Substitutions on a Nanobody Facing a Greasy and Charged Protein Surface

How does a small binder hold a surface that is oily in one place and charged in the next? The target here is a NIPSNAP family protein from an Acidimicrobiaceae bacterium. Its site offers the nonpolar side chains F77, F80, I84, M87, V89 and F91, bordered by the positive R7 and R73 and the negative D61, D68 and D93. A binder must cover the first group without leaving the second unanswered.

Target sequence: MMTTQLRRYDIADKAGLDRLVAWFPKLIPVREKYGFSVDWAFADYEHLQFIWSVSHDGDFDAAMVEYDPSPERAEAFAGFDNPITGMKVGFVDRVV

The binder is a nanobody, a single antibody domain that makes contact mainly through three loops, CDR1, CDR2 and CDR3.

Starting binder sequence: QVQLVESGGGLVQAGGSLRLSCAASGSFKRILSVGWYRQAPGKQRELVAAILDGVFTHYADSVKGRFTISRDNAKNTVYLQMNSLKPGDTAVYYCNLEAIYKRTGHAYWGQGTQVTVSS

Structure prediction before any mutation:
């Protein structure tokens, strides 16, 4: 059964959102290595938000236990100048 | 059930330092963020510092360069190192933790610890 998590980030400014957009593709293969699929990602420049969805076709929580401390995740974030000022995360149900 | 216990507050002279600690206990699925907020009399509670998703550190402009948030995963404890304290830093400081409960993030708060900075 596919479990889907919606992630919503508040971003400090336009330059920060540009950096996140440029950086984000680096995270995709790291998520995939740990069994996740990155479903979509959108940058909302009007509201300075970055919104994306990630899914797993197994035990989402167990996969997070392995992914969170992983050296691949740590390497992906190394040196990234963080523009994120807030975060809301939750599990969601697909409608379409 | 998550419980947060703050410690380390007190009275300090301007220019001094304090280290706040927040010990987290209980059961929860996943920590989304940890942070410190503060509230001065007659003011709204404001974010001081946070670690989002374990990797995104954020500070309020008023404390950048003076305060450092850190986390000790082995002790399940969050710290706020406060250096170069100013009278304007006087407030009740609250530990905050967000963790997944059921299907979404849920906020948990400590009781608060008073920090008073004298001139």
């Amino acid at each position: 059964m596919m479990t889907t998590q919606l992630r919503r980030y508040d971003i400090a400014d336009k330059a920060g959102l540009d950096r996140l957009v440029a950086w984000f593709p680096k995270l995709i293969p790291v998520r995939e290595k740990y069994g996740f699929s990155v479903d979509w990602a959108f940058a909302d420049y009007e509201h300075l938000q970055f919104i994306w969805s990630v899914s797993h076709d197994g035990d989402f929580d167990a996969a997070m236990v392995e992914y969170d401390p992983s050296p691949e995740r740590a390497e992906a974030f190394a040196g990234f100048d963080n523009p994120i000022t807030g975060m809301k995360v939750g599990f969601v149900d697909r409608v379409v | 059930q998550v419980q947060l216990v703050e410690s380390g507050g007190g009275l300090v002279q301007a220019g001094g330092s304090l280290r706040l600690s927040c010990a987290a206990s209980g059961s929860f699925k996943r920590i989304l963020s940890v942070g410190w907020y503060r509230q001065a009399p007659g003011k709204q509670r404001e974010l001081v510092a946070a670690i989002l998703d374990g990797v995104f550190t954020h500070y309020a402009d008023s404390v950048k360069g003076r305060f450092t948030i850190s986390r000790d995963n082995a002790k399940n404890t969050v710290y706020l190192q406060m250096n170069s304290l100013k009278p304007g830093d006087t407030a009740v400081y609250y530990c905050n933790l967000e963790a997944i409960y059921k299907r979404t993030g849920h906020a948990y708060w400590g009781q608060g610890t008073q920090v008073t900075v004298s001139s």

Residues are numbered sequentially along each chain, not by an antibody scheme. The structures, contacts and binding outcomes below all come from computer prediction, so they are best read as reasonable guesses that no experiment has checked. Each candidate is compared with the reference, the best design so far.

Candidate 1. Binder L52, in CDR2, lies against target I84, T85, G86 and M87. What happens with L52->F, which trades a branched side chain for an aromatic ring?
Result: the candidate ranks higher and becomes the reference. F52 covers the same four residues. Elsewhere, binder E98 gains a salt bridge with target K88, while binder D53 keeps its salt bridge with R7 but loses the one with R73. Perhaps the flat ring simply suits this nonpolar patch better.

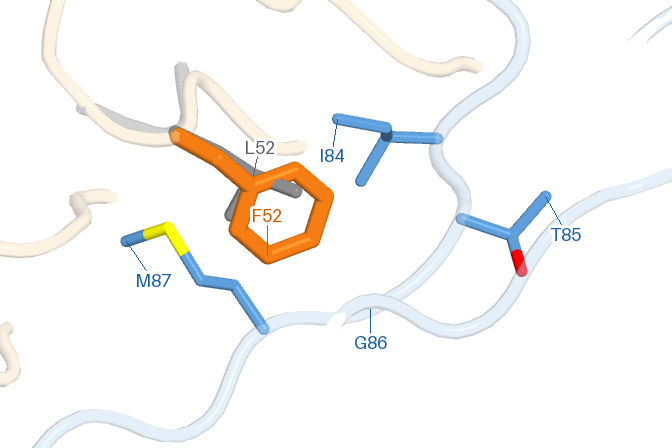
L52->F on the binder, with the old side chain in gray, the new one in orange and target residues I84, T85, G86 and M87 in blue. In every panel, a dashed line is a polar contact in that particular model; the text counts only contacts that most of the models share.

Candidate 2. Four substitutions come together: F52->L, D53->S, Y101->D and K102->D. F52 covers the I84 to M87 patch. D53 pairs with target R7, meets M87, and hydrogen-bonds to R73 through its own backbone. In CDR3, Y101 has no steady contact and K102 only grazes F91. Can the interface absorb all four?
Result: it is predicted to bind far worse, and the reference stays. The model no longer places the binder with confidence, so new contacts cannot be read. Losing the negative charge opposite R7 may contribute, but the four changes cannot be separated.

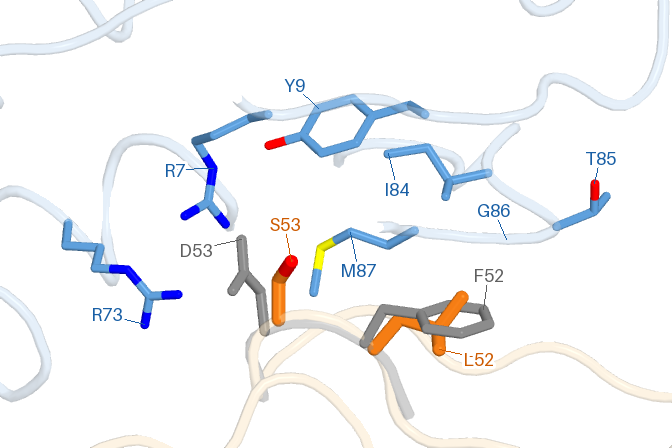
F52->L and D53->S, laid onto the earlier design's pose, near target R7, Y9, R73, I84, T85, G86 and M87.

Candidate 3. The substitutions are R30->Y, F56->L, H58->Y and K102->G. In CDR1, R30 meets target M64 and pairs with D68, though it also sits near the like-charged R73. In CDR2, F56 covers F77, F80, N82 and I84, and H58 rests on T85. K102 makes slight contact with F91. Is this a net gain?
Result: the candidate is superior by the score, and all four substitutions enter the reference. Y30 keeps M64 but gives up the salt bridge; L56 keeps all but I84; Y58 stays on T85, and G102 still grazes F91. These contacts do not explain the improvement, nor show which change matters.

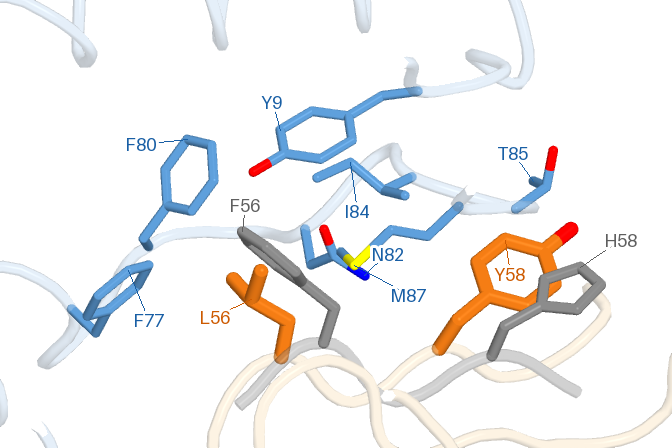
F56->L and H58->Y beside target Y9, F77, F80, N82, I84, T85 and M87.

Candidate 4. Binder T57, in CDR2, hydrogen-bonds to target N82 through its backbone. Does T57->I, which removes a side-chain hydroxyl, disturb that?
Result: it ranks level with the reference, which stays as it was. I57 keeps the hydrogen bond, as might be expected when the backbone, not the side chain, makes it.

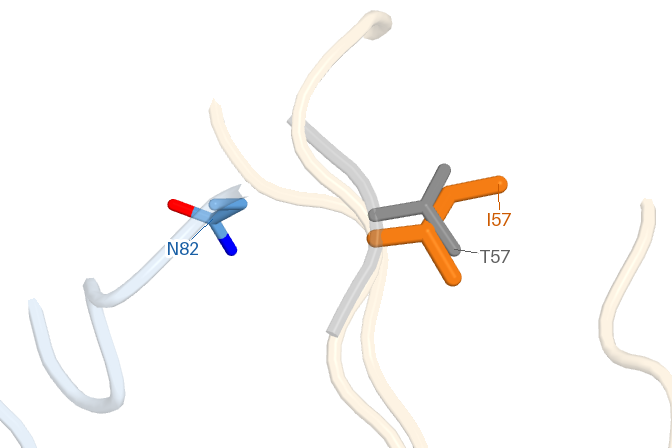
T57->I next to target N82.

Candidate 5. Binder V55, in CDR2, touches target R73 and F77. Would the much larger ring of V55->W gain more of this surface?
Result: no, it ranks lower, and the reference holds. W55 still meets F77 but exchanges R73 for A74. The likely reason is size: tryptophan seems too bulky to keep the original arrangement.

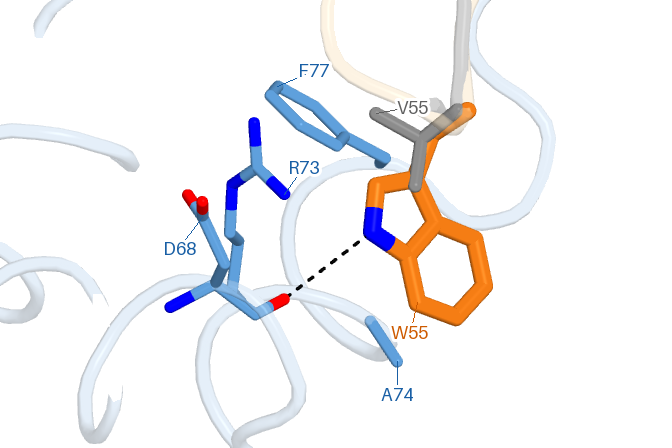
V55->W among target D68, R73, A74 and F77.

Candidate 6. Three aromatic exchanges are combined: Y30->F, F52->Y and L56->F. Y30 touches target M64, F52 covers I84, T85, G86 and M87, and L56 covers F77, F80 and N82. Does adding a hydroxyl at 52 and removing one at 30 help?
Result: the candidate is inferior by the score, so the reference is kept. Y52 retains its patch and adds a hydrogen bond to the backbone of T85; F30 gains D61 and F56 regains I84, but V55 loses R73. Most contacts grow, so they do not account for the decline.

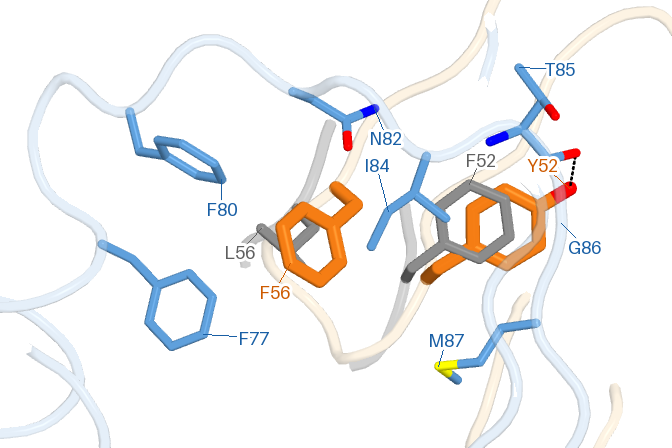
F52->Y and L56->F around target F77, F80, N82, I84, T85, G86 and M87.

Candidate 7. D53->E, T57->I and T104->G are tried together. D53 pairs with target R7, T57 holds N82 through its backbone, and T104, in CDR3, grazes V89 and G90. Can a longer acid at 53 do better?
Result: it is predicted to bind worse, and the reference is unchanged. E53 keeps its earlier contacts and also pairs with R73; I57 and G104 touch what their predecessors did, while V55 loses R73. T57->I was neutral alone, so suspicion falls on E53, G104 or their combination. An extra salt bridge evidently does not guarantee a better prediction.

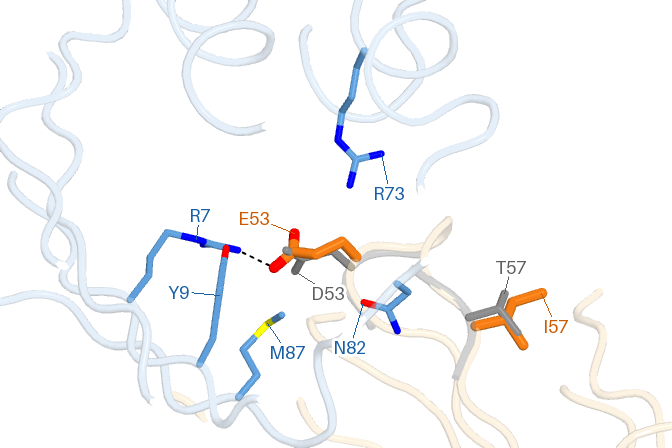
D53->E and T57->I near target R7, Y9, R73, N82 and M87.

Candidate 8. Binder R103, in CDR3, pairs with target D93, lies on F91, and hydrogen-bonds to the backbone of F91 with both its side chain and its own backbone. How much survives R103->L?
Result: the candidate ranks far lower, leaving the reference in place. Only the backbone-to-backbone hydrogen bond with F91 remains. Leucine carries no charge to answer D93, which probably explains much of the loss.

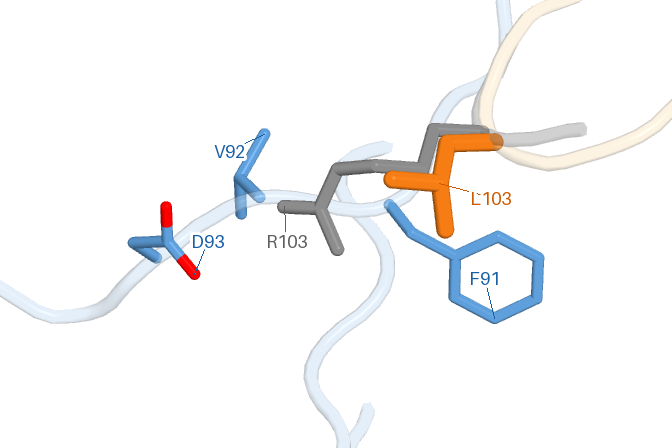
R103->L facing target F91, V92 and D93.

Candidate 9. The set is Y30->N, D53->H, L56->I and I100->R. Y30 touches target M64; D53 pairs with R7; L56 covers F77, F80 and N82; and I100, in CDR3, lies on F91. Will these more polar or reshaped side chains serve?
Result: far worse binding is predicted, and the reference remains. The binder has no reliable placement, so its contacts are unknown. Replacing the acid near R7 and the nonpolar residue on F91 may both hurt, but neither can be singled out.

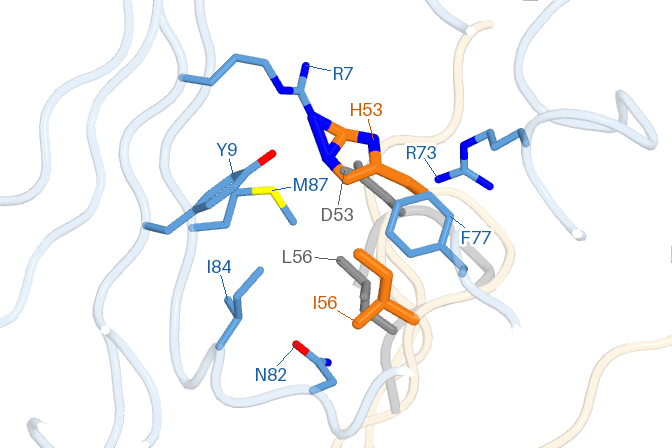
D53->H and L56->I near target R7, Y9, R73, F77, N82, I84 and M87.

Candidate 10. F52 again covers target I84, T85, G86 and M87. Could the small, polar side chain of F52->T do the job?
Result: it is inferior by the score, and F52 stays in the reference. T52 hydrogen-bonds to N82 but keeps only I84 and M87 from the patch. D53 regains R73, L56 gains a backbone hydrogen bond to N82 and Y58 reaches A12, while V55 loses R73. The new polar contacts apparently do not repay the lost nonpolar cover.

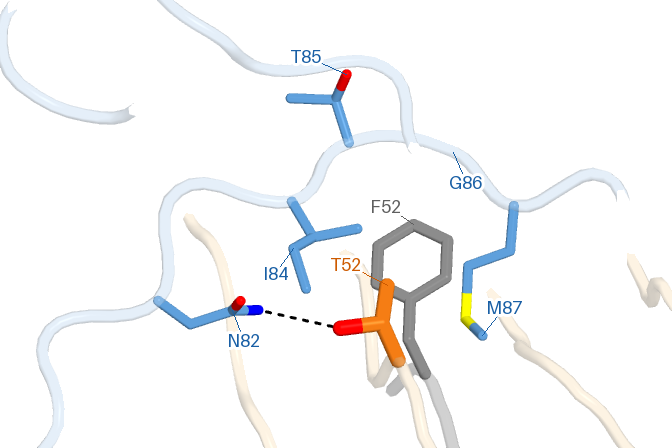
F52->T beside target N82, I84, T85, G86 and M87.

Candidate 11. Y58->A, G102->E and G105->A arrive together. Y58 rests on target T85, G102 grazes F91, and G105, in CDR3, shares a backbone-to-backbone hydrogen bond with V89. Can these positions be altered cheaply?
Result: the candidate ranks lower, and the reference stands. A58 and A105 make only slight contacts, E102 makes none that lasts, the V89 hydrogen bond is gone, and R103 loses its side-chain hydrogen bond to F91. Alanine's small size at 58 is a plausible cause, though not an isolated one.

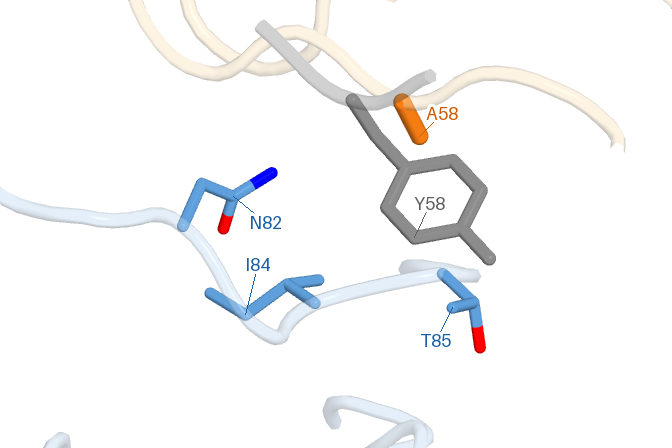
Y58->A near target N82, I84 and T85.

Candidate 12. D53->M, L56->I, G102->D and T104->L are combined. D53 pairs with target R7, L56 covers F77, F80 and N82, and G102 and T104 make only light contacts. Is more nonpolar surface worth losing an acid?
Result: it is predicted to bind far worse, so nothing carries forward. M53 keeps M87 and the backbone hydrogen bond to R73 and adds Y9, but R7 loses its partner. I56 drops F80, D102 loses F91, L104 adds a light touch there, V55 loses R73, and R103 loses its side-chain hydrogen bond. The missing charge at 53 is one likely factor among several.

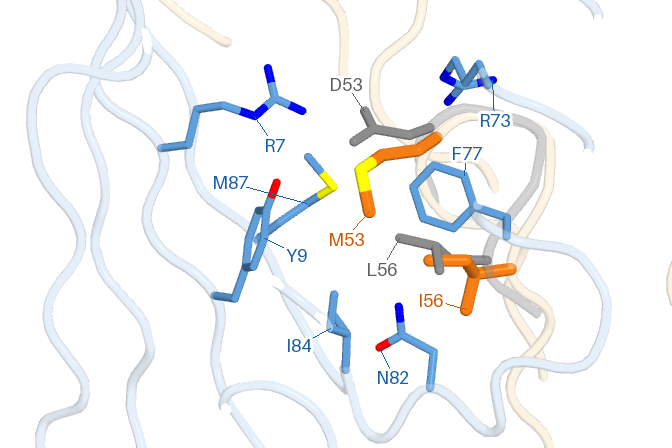
D53->M and L56->I near target R7, Y9, R73, F77, N82, I84 and M87.

Candidate 13. T57->I returns, with E98->N and I100->L. T57 holds target N82 through its backbone, E98, in CDR3, grazes M87, and I100 lies on F91. Does the trio add anything?
Result: the candidate ranks higher, and all three substitutions join the reference. L100 stays on F91, N98 has no steady contact, I57 now only grazes N82, and Y30 gains contact with D68. Since T57->I alone was neutral, the gain probably involves the other two, but the contacts do not say how.

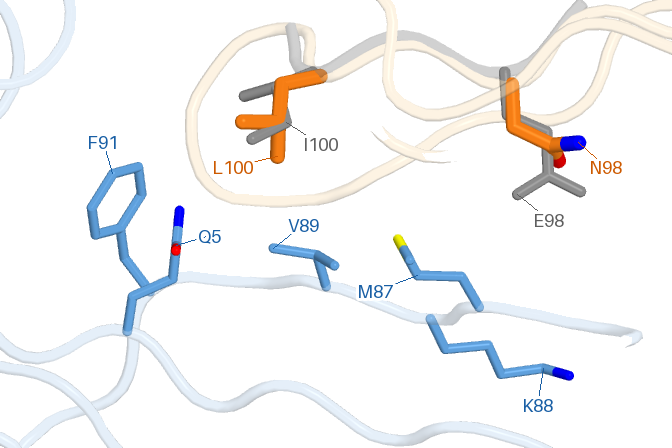
I100->L and E98->N near target Q5, M87, K88, V89 and F91.

Candidate 14. If a ring at 52 suits target I84, T85, G86 and M87, does the larger ring of F52->W suit them too?
Result: it ranks far lower, and F52 is retained. W52 touches the same four residues, so the contact list does not explain the drop. Excess bulk is a reasonable suspicion.

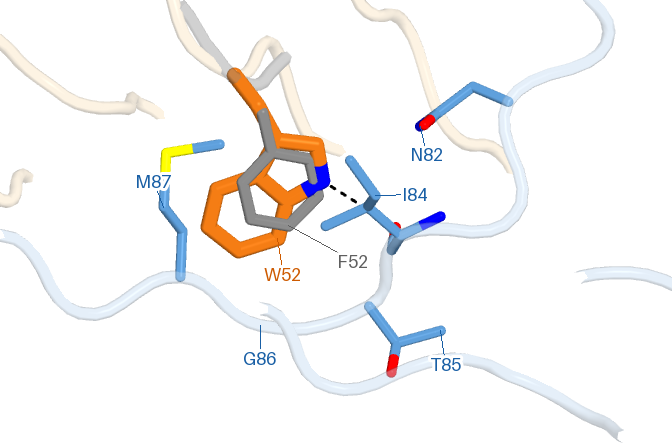
F52->W beside target N82, I84, T85, G86 and M87.

Candidate 15. K29->H, I57->N and L100->S are joined. K29, in CDR1, pairs with target D61, I57 grazes N82, and L100 lies on F91. Can smaller or more polar side chains hold on?
Result: the candidate is far inferior by the score, and the reference persists. H29 hydrogen-bonds to D61 and N57 restores the backbone hydrogen bond to N82, but S100 leaves F91 for a light touch on V89. R103 loses both hydrogen bonds to F91, and G105 loses its own to V89. Serine's lack of nonpolar surface may contribute.

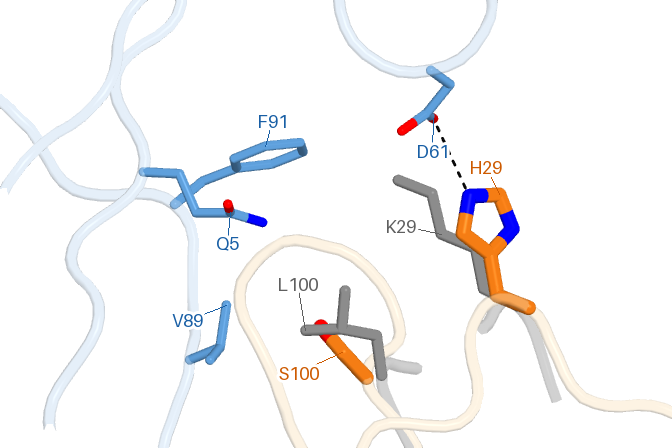
L100->S and K29->H near target Q5, D61, V89 and F91.

Candidate 16. F52->M, L100->V and R103->N are made at once. F52 covers target I84 to M87, L100 lies on F91, and R103 holds F91 and pairs with D93. Are these milder replacements tolerated?
Result: far worse binding is predicted, and the reference survives. M52 loses G86, V100 only grazes V89, and N103 keeps F91 but not D93. Y30 also loses its contact and hydrogen bond with D68. Losing the positive charge at 103 is a likely contributor, consistent with R103->L.

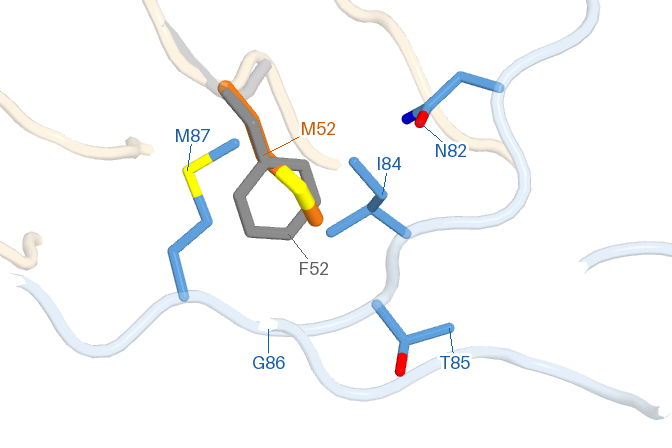
F52->M near target N82, I84, T85, G86 and M87.

Candidate 17. K29->P, L32->P and F52->L come together. K29 pairs with target D61, L32, in CDR1, lies on V89, and F52 covers I84 to M87. Can CDR1 take two prolines?
Result: it ranks far lower, with no change to the reference. The binder's placement is again too uncertain to read contacts. Proline restricts the backbone and cannot replace lysine's charge, so CDR1 may suffer, but the three effects are entangled.

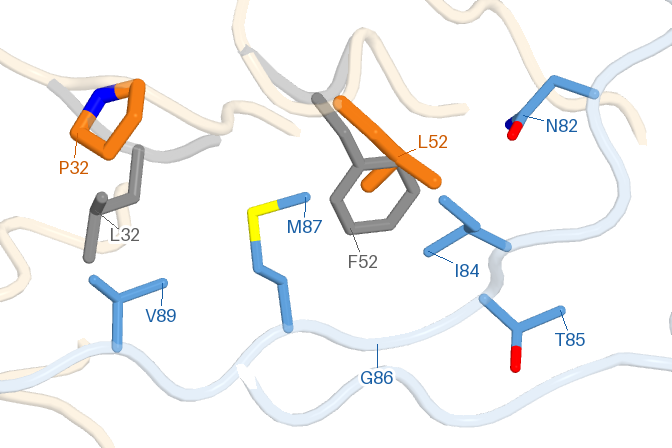
F52->L and L32->P, laid onto the earlier design's pose, near target N82, I84, T85, G86, M87 and V89.

Candidate 18. Y30 touches target M64 and D68 and hydrogen-bonds to D68. Does Y30->R, restoring the starting residue, improve on that?
Result: the two are practically tied, and Y30 stays. R30 forms a salt bridge with D68 but sits near the like-charged R7 and R73. Attraction and repulsion may roughly cancel.

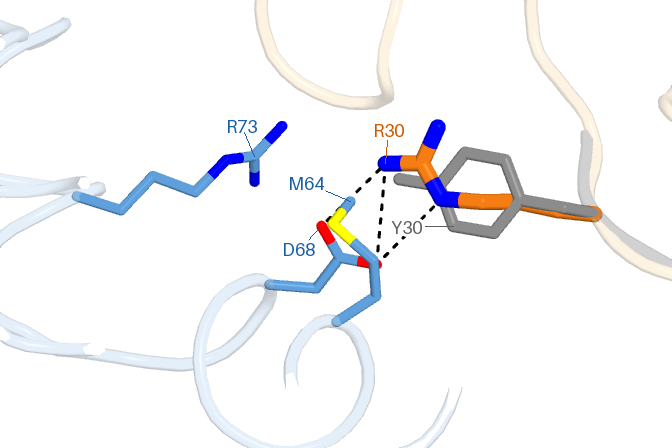
Y30->R near target M64, D68 and R73.

The overall best is therefore candidate 13, predicted to bind far better than the starting design.

Final binder sequence: QVQLVESGGGLVQAGGSLRLSCAASGSFKYILSVGWYRQAPGKQRELVAAIFDGVLIYYADSVKGRFTISRDNAKNTVYLQMNSLKPGDTAVYYCNLNALYGRTGHAYWGQGTQVTVSS

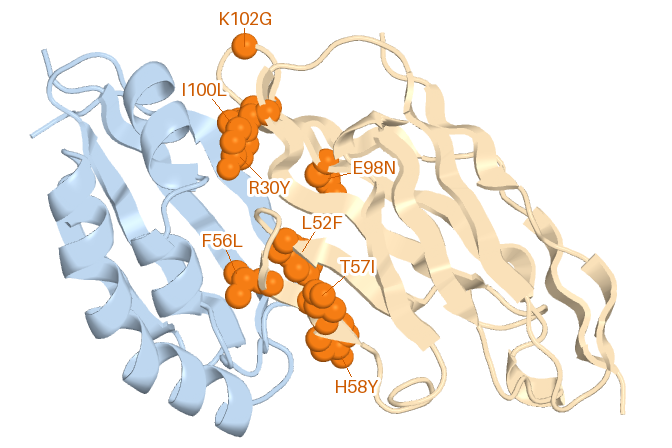
The whole final complex, with the target in pale blue, the binder in pale orange and the side chains that differ from the start as orange spheres.

What does this target want from a binder? The predictions favor a mid-sized aromatic at 52 over I84, T85, G86 and M87: phenylalanine outranks leucine, threonine and tryptophan in single comparisons. They also favor arginine at 103, where its charge answers D93 and its side chain holds F91, and compact valine rather than tryptophan at 55.

Other preferences rest on combined changes and are less certain. Aspartate at 53, opposite R7, is best kept, since every set replacing it ranks lower. Leucine at 56 and 100 suits the nonpolar surface around F77, F80 and F91, tyrosine at 58 covers T85, and glycine at 105 accompanies the hydrogen bond to V89. Lysine at 29 can answer D61, and leucine at 32 can cover V89. Position 30 accepts tyrosine or arginine about equally, and 57 tolerates isoleucine.

The predictions advise against oversized rings at 52 and 55, loss of charge at 103, and, more tentatively, acids at 102 or prolines in CDR1. They also caution that adding contacts does not by itself make a better design.